The target is riboflavin kinase from the Patescibacteria group.

Target sequence: MFTTPIIFSGRVERGEGMARRLGCPTANLAVQEGTVIPALGVYVGETEFASRWYPSLVCVNDGRDGSHLKVEVHLLHRDVDELEGSLLVVRLFEKIRDLLPWEDEDHMSRVITQDLRQADEWFKATAEHRPA

Starting minibinder sequence: MPEKEKTWKEVLNMSEEELREYFKENPISEGRAKLLYRKYKLKRKEKAGEASEEEREELKRIKKVSKLIYRILDELARQ

Here is the predicted structure of the unmutated complex.
């Protein structure tokens, strides 16, 4: 867990992420220009929406050199489709893996399932140390 | 071969009580993932004007069940 979480905000864009085809729907965030870009990868974190923090799995991409961060957010316990157009605040706690190249749907489904299970266990293990 | 994995059709047909028991033990499951993928596929067919009457009714049921699943998962996480 980071000593100081990486925090940024962004507005949800309509979009079709690859993970949605694997049953892991994501919200795409348009992060603000000038945001400190974390390393590319998959993170456990939390997302604030409507004054409540939601356990999240967050994929960080660098789609544009030096100008914008691409962020895809999955809420473990909430439908991201309800978030369209909203401003979200994301805090990242820990990187759980690097990005992987696409192979096939069965392989990627297993990877994403492992990510989700790892995130679920991470939040169970840290529940007493996180803000309410 | 994973045990206790339910098909997305089995999940779609569960009562609220069955869903709570299933997702209490299996918060991350293949049945959930496949149900959400089926929802995605049907939404795309509907947008393209290619969904049959049966498929539109199926999508309505999936939307209702998926909303209930997310509510259950949120309640379990908040315990």
């Amino acid at each position: 867990m980071f000593t100081t979480p990486i925090i940024f905000s962004g507005r949800v864009e309509r979009g079709e992420g690859m993970a949605r085809r694997l049953g892991c729907p994501t919200a795409n965030l348009a992060v603000q220009e000038g945001t400190v870009i974390p390393a590319l990868g998959v993170y456990v974190g939390e997302t604030e929406f409507a004054s409540r923090w939601y356990p999240s799995l967050v994929c960080v991409n660098d789609g544009r050199d030096g100008s914008h961060l691409k962020v895809e957010v999955h809420l473990l316990h909430r439908d991201v489709d309800e978030l369209e157009g909203s401003l979200l605040v994301v805090r990242l706690f820990e990187k759980i893996r690097d990005l992987l190249p696409w192979e096939d749907e069965d392989h990627m489904s297993r990877v994403i399932t492992q990510d989700l299970r790892q995130a679920d266990e991470w939040f169970k293990a840290t529940a007493e140390h996180r803000p309410a | 071969m994973p045990e206790k994995e339910k098909t997305w059709k089995e999940v779609l047909n569960m009562s609220e009580e069955e869903l709570r028991e299933y997702f209490k033990e299996n918060p991350i499951s293949e049945g959930r993932a496949k149900l959400l993928y089926r929802k995605y596929k049907l939404k795309r067919k509907e947008k393209a004007g290619e969904a049959s009457e049966e498929e539109r009714e199926e999508l309505k049921r999936i939307k209702k069940v998926s909303k209930l699943i997310y509510r259950i998962l949120d309640e379990l996480a908040r315990q």

All structures and outcomes here come from computed predictions of the interface, not from measurements.

## Round 1: R32Y

R32Y ranks far below the starting sequence, which remains the working design. R32, in the binder's third helix, hydrogen-bonds to target H74. With tyrosine there, the model cannot place the binder reliably, so no new contacts can be read. A rigid ring may be a poor substitute for arginine's flexible, polar reach.

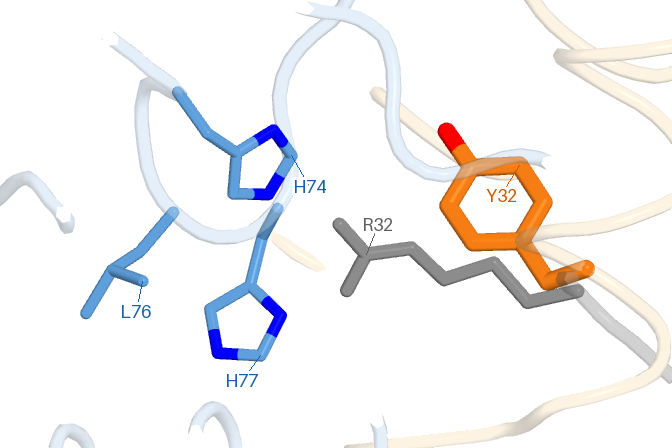
R32Y near target H74, L76 and H77, with the old side chain gray, the new one orange and target residues blue. In every panel, a dashed line is a polar contact in that particular model; only those that persist from model to model count as bonds in the text.

## Round 2: Y37K

Y37K is predicted to boost binding and enters the working design. In helix 3, the tyrosine lies against target R21, whereas the lysine rests on neighboring L22. Binder I28 also gains contact with target D120. A slender, positively charged side chain seems to suit this site better than a ring.

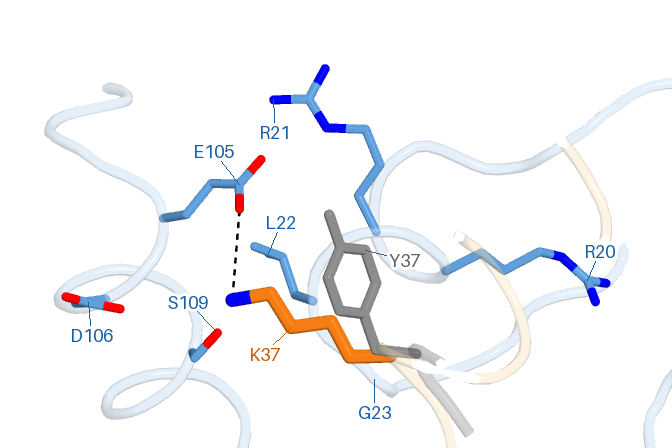
Y37K with target R20 to G23, E105, D106 and S109.

## Round 3: Y40Q

Y40Q is predicted to be deleterious and is set aside. Glutamine keeps this helix 3 position's hydrogen bond to target E16 and its contact with R20, but no longer packs against E16 or R21. Binder I28 also loses its backbone hydrogen bond to target R117. The broad tyrosine ring probably supplies packing that an amide cannot.

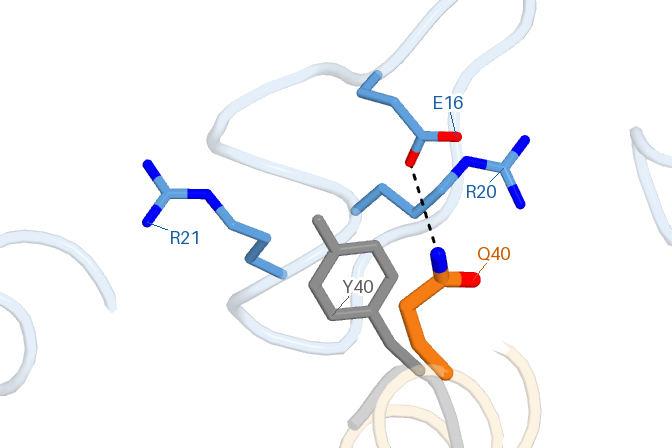
Y40Q beside target E16, R20 and R21.

## Round 4: S29N+A77S

With S29N+A77S the design ranks higher, and both mutations are carried forward. Binder loop residue 29 only grazes target R117 before and after, while residue 77, in helix 4, stays against target H77. These contacts neither explain the gain nor show which mutation provides it.

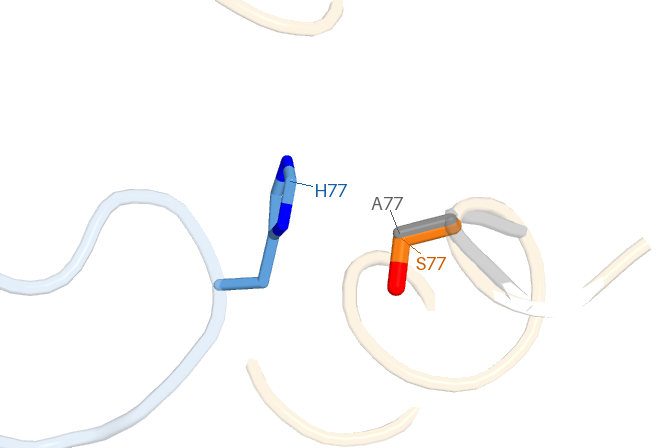
A77S next to target H77.

## Round 5: I28E+E30W

I28E+E30W is predicted to destabilize the complex greatly, and neither mutation is kept. Binder loop residue I28 spans target L116, R117 and D120, but glutamate retains only R117. In helix 3, W30 settles on target T113, where E30 merely brushed R117. Other losses include the salt bridge from binder K43 to target D81. Charge at a packing site is a plausible cost, though the bulky tryptophan may share the blame.

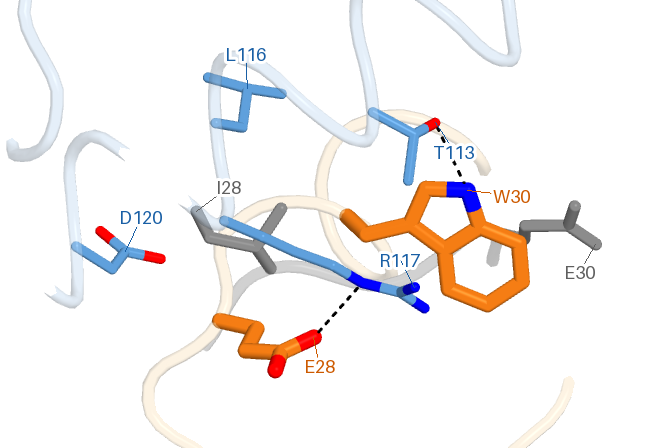
I28E+E30W with target T113, L116, R117 and D120.

## Round 6: N29Y

N29Y makes the design far less likely to bind, by the model, so N29 stays. The asparagine skims target R117, and the tyrosine finds no lasting partner, while binder Y70 gains contact with target H77. The contacts do not account for so large a drop; an effect on loop shape is one possibility.

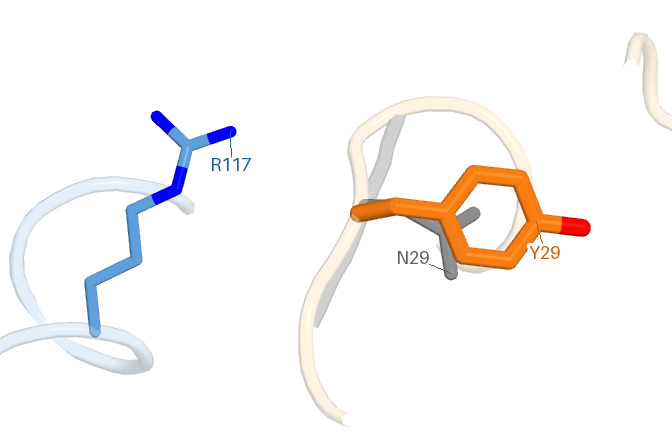
N29Y near target R117.

## Round 7: I28A

I28A ranks lower and is dropped. Alanine still touches target L116 and R117 and adds a backbone hydrogen bond to R117, but it does not reach D120. Farther away, binder Y40 rearranges its contacts and binder D74 loses a salt bridge to target R78. Isoleucine's larger nonpolar surface probably covers this target helix better.

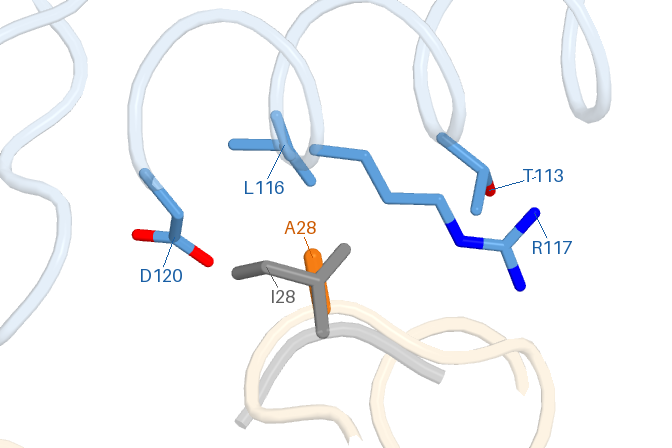
I28A facing target T113, L116, R117 and D120.

## Round 8: A33R

A33R is predicted to stabilize the complex and joins the working design. The alanine in helix 3 hardly reaches target G23 and T113. Arginine lies against G23 and hydrogen-bonds to both the L22 backbone and S109, linking two stretches of the target, which likely explains the benefit. Among other shifts, binder E30 gains a hydrogen bond to target T113.

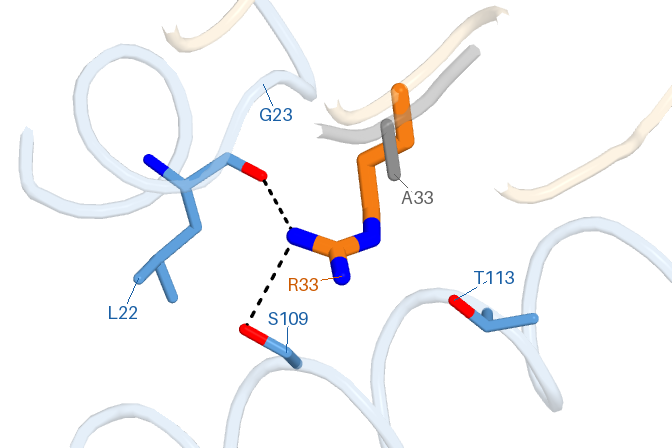
A33R among target L22, G23, S109 and T113.

## Round 9: S77A

The reversion S77A is predicted to be neutral, and the working design keeps serine. Either side chain rests on target H77, although binder D74 loses its packing against target R78. The hydroxyl appears dispensable, which points to S29N as the likelier source of the gain in round 4.

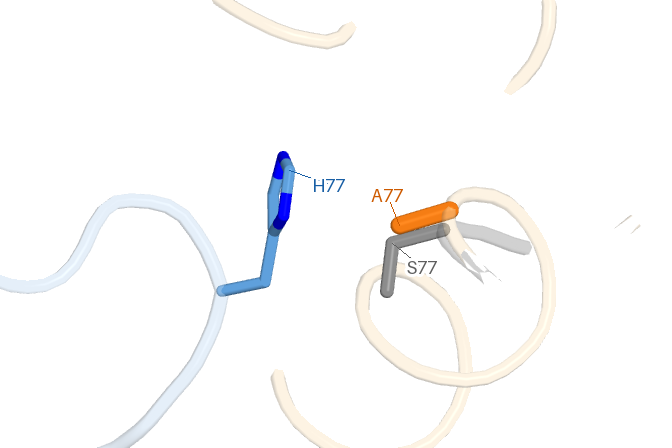
S77A beside target H77.

## Round 10: Y70R

Y70R is predicted to diminish binding sharply and is rejected. From helix 4, the tyrosine lies across target R78 and D79. Arginine gives up that packing and brings a positive charge close to target R78, so repulsion probably adds to the cost. Helix 3 is also affected, with binder R32 moving its hydrogen bond from the backbone of target L76 to that of H77.

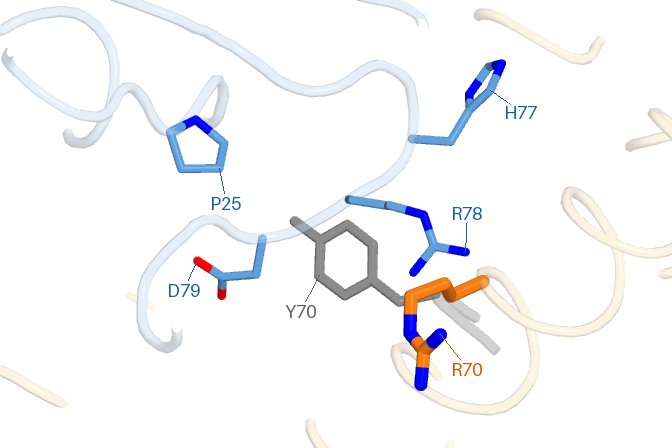
Y70R with target P25, H77, R78 and D79.

## Round 11: I28D+R32A

I28D+R32A ranks far lower, leaving the working design unchanged. D28 trades isoleucine's packing for a salt bridge to target R117, and A32 cannot make arginine's hydrogen bond to the target L76 backbone. Binder R33 also loses both of its hydrogen bonds. New salt bridges, here and elsewhere, apparently do not compensate, but the effects of the two mutations cannot be separated.

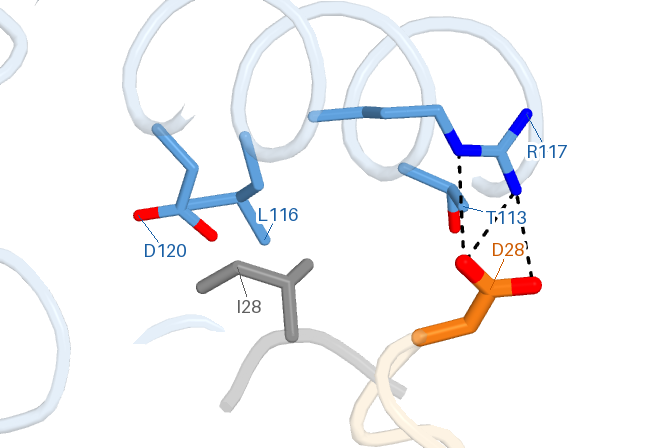
I28D near target T113, L116, R117 and D120.

## Round 12: I28E+R44E

The pair I28E+R44E is predicted to be strongly deleterious and is discarded. E28 keeps contact with target L116 and R117 but places its negative charge near D120. In helix 3, E44 loses the contact that R44 makes with target R21, despite now carrying the opposite charge. Hydrogen bonds from binder E30, R32 and R33 shift or disappear. Repulsion from target D120 may contribute, though neither mutation is tested alone.

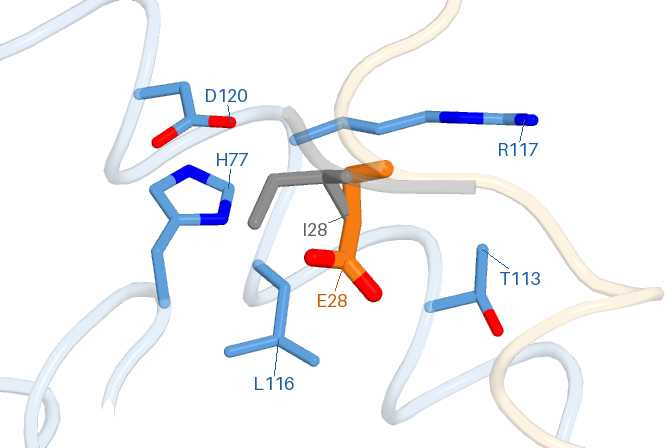
I28E with target H77, T113, L116, R117 and D120.

## Round 13: L36V

L36V ranks about level with the working design, which retains leucine. In helix 3, L36 covers target G23, and valine touches both G23 and P25. Binder K37 loses contact with target L22, and binder Y40 its hydrogen bond to target R20. A smaller nonpolar side chain seems sufficient against this target loop.

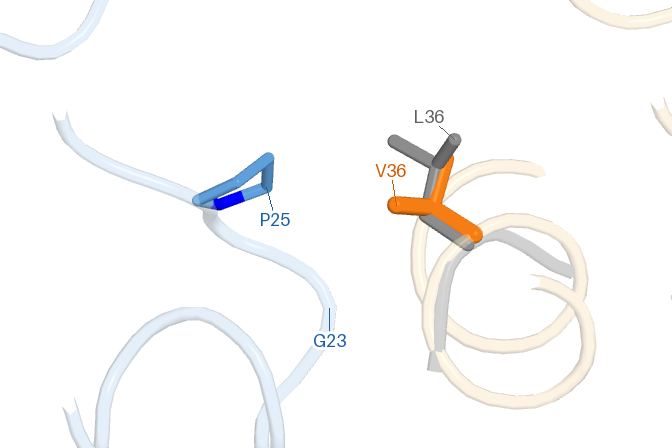
L36V against target G23 and P25.

## Round 14: R33N

By the model, R33N leaves the design much less likely to bind, so arginine stays. Asparagine hydrogen-bonds to target T113 but gives up L22, G23 and S109, and binder E30 loses its own bond to T113. Together with the alanine result, this suggests that the position needs long reach as well as polarity.

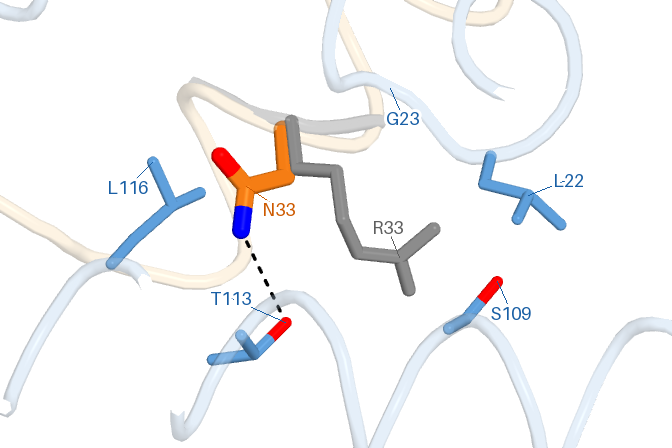
R33N among target L22, G23, S109, T113 and L116.

## Round 15: L36F

L36F leaves predicted binding essentially unchanged and is not adopted. Like valine, phenylalanine contacts target P25 as well as G23, so the site appears to accept nonpolar groups of quite different sizes. Binder Y40 shifts its contacts, and binder R32 loses its bond to the target L76 backbone, without a net penalty.

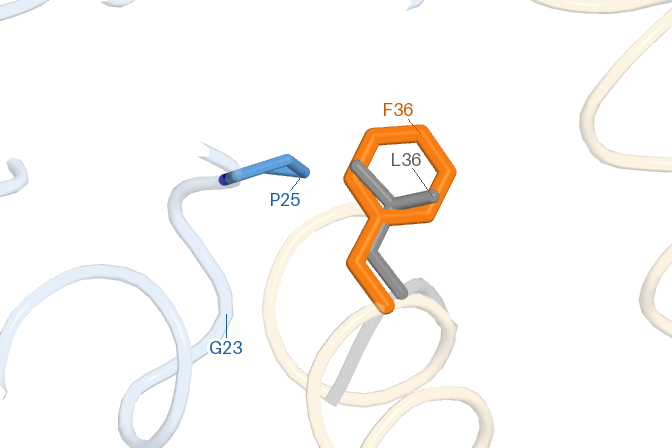
L36F against target G23 and P25.

## Round 16: D74G

D74G is predicted to be neutral, and aspartate is retained. In helix 4, D74 forms a salt bridge with target R52 and leans on target R78, whereas glycine only brushes target H77. Binder R44 gains a salt bridge to target E16. Either that offsets the loss, or the original pairing contributes little.

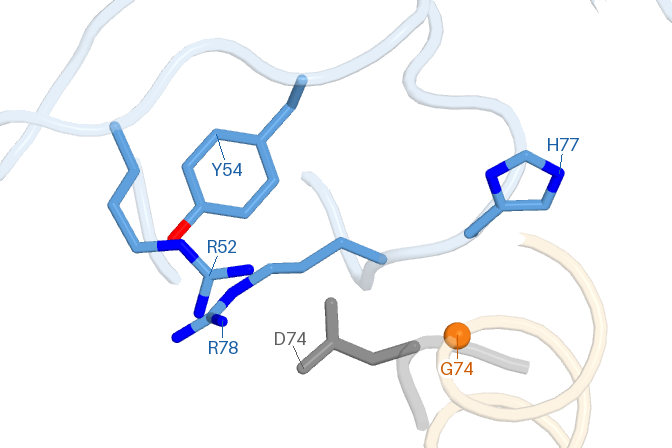
D74G with target R52, Y54, H77 and R78.

## Round 17: R44I

With R44I the design ranks about the same, and the mutation is not carried forward. Arginine touches target R21 despite their like charges, while isoleucine has no stable partner. Lost packing and relieved repulsion may cancel. Binder Y40 also trades target P25 for R21 and loses its hydrogen bonds to R20 and D81, suggesting that those bonds are not essential.

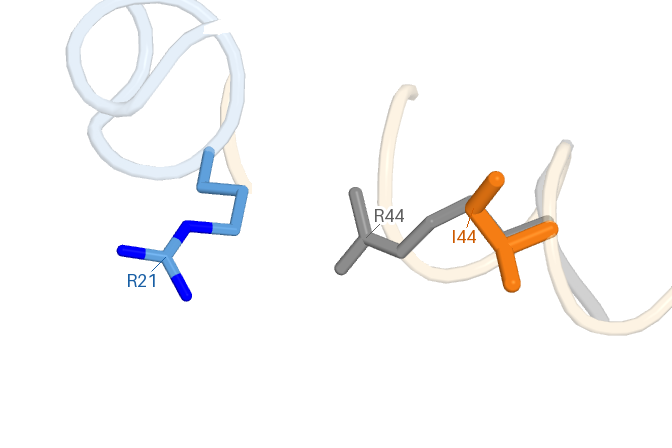
R44I near target R21.

## Round 18: E5H+E30Q

E5H+E30Q is predicted to diminish binding greatly and is not kept. Binder loop residue 5 loses its faint contact with target R117. Q30 only grazes target T113 and R117, without the hydrogen bond that E30 makes to T113, and binder I28 comes away from R117. Removing two negative charges near that arginine may be the cost, but neither mutation can be singled out.

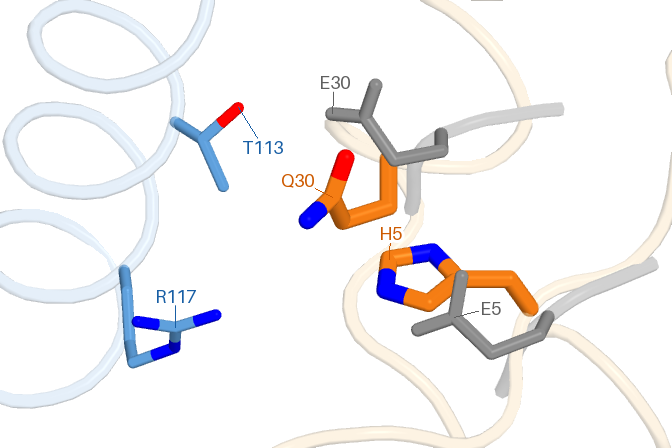
E5H+E30Q with target T113 and R117.

## The resulting design

The best design overall comes from round 8 and carries S29N+A33R+Y37K+A77S. It ranks far above the start, and its interface is predicted with confidence.

Final sequence: MPEKEKTWKEVLNMSEEELREYFKENPINEGRRKLLKRKYKLKRKEKAGEASEEEREELKRIKKVSKLIYRILDELSRQ

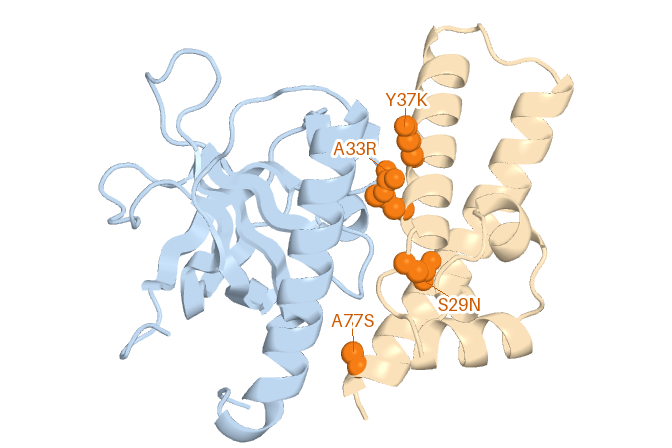
The whole final complex, with the target pale blue, the binder pale orange and side chains that differ from the start as orange spheres.

## What the target wants

The predictions favor an interface carried by binder helix 3 and the loop before it, with support from helix 4. Position 28 does best with a sizable nonpolar side chain across target L116, R117 and D120. Position 33 favors arginine, long enough to join the target L22 backbone to S109. Lysine is preferred at 37, where in the final design it touches target L22 and pairs with E105. Tyrosine is favored at 40, against target R20 and P25, and at 70, against target R78 and D79.

Binder N29 and R32 are also worth keeping, although the contacts do not fully explain why. The case for E30 is less direct, since it changes only in paired mutations. Binder positions 36, 44, 74 and 77 tolerate the single substitutions tried.

The predictions argue against tyrosine at 29 or 32, a short side chain at 33 and a positive charge at 70. Every variant with an acidic residue at 28 also ranks far lower, though each carries a second mutation. Keeping the packing at 28 and the reach at 33 is expected to serve a binder better than trading them for extra salt bridges.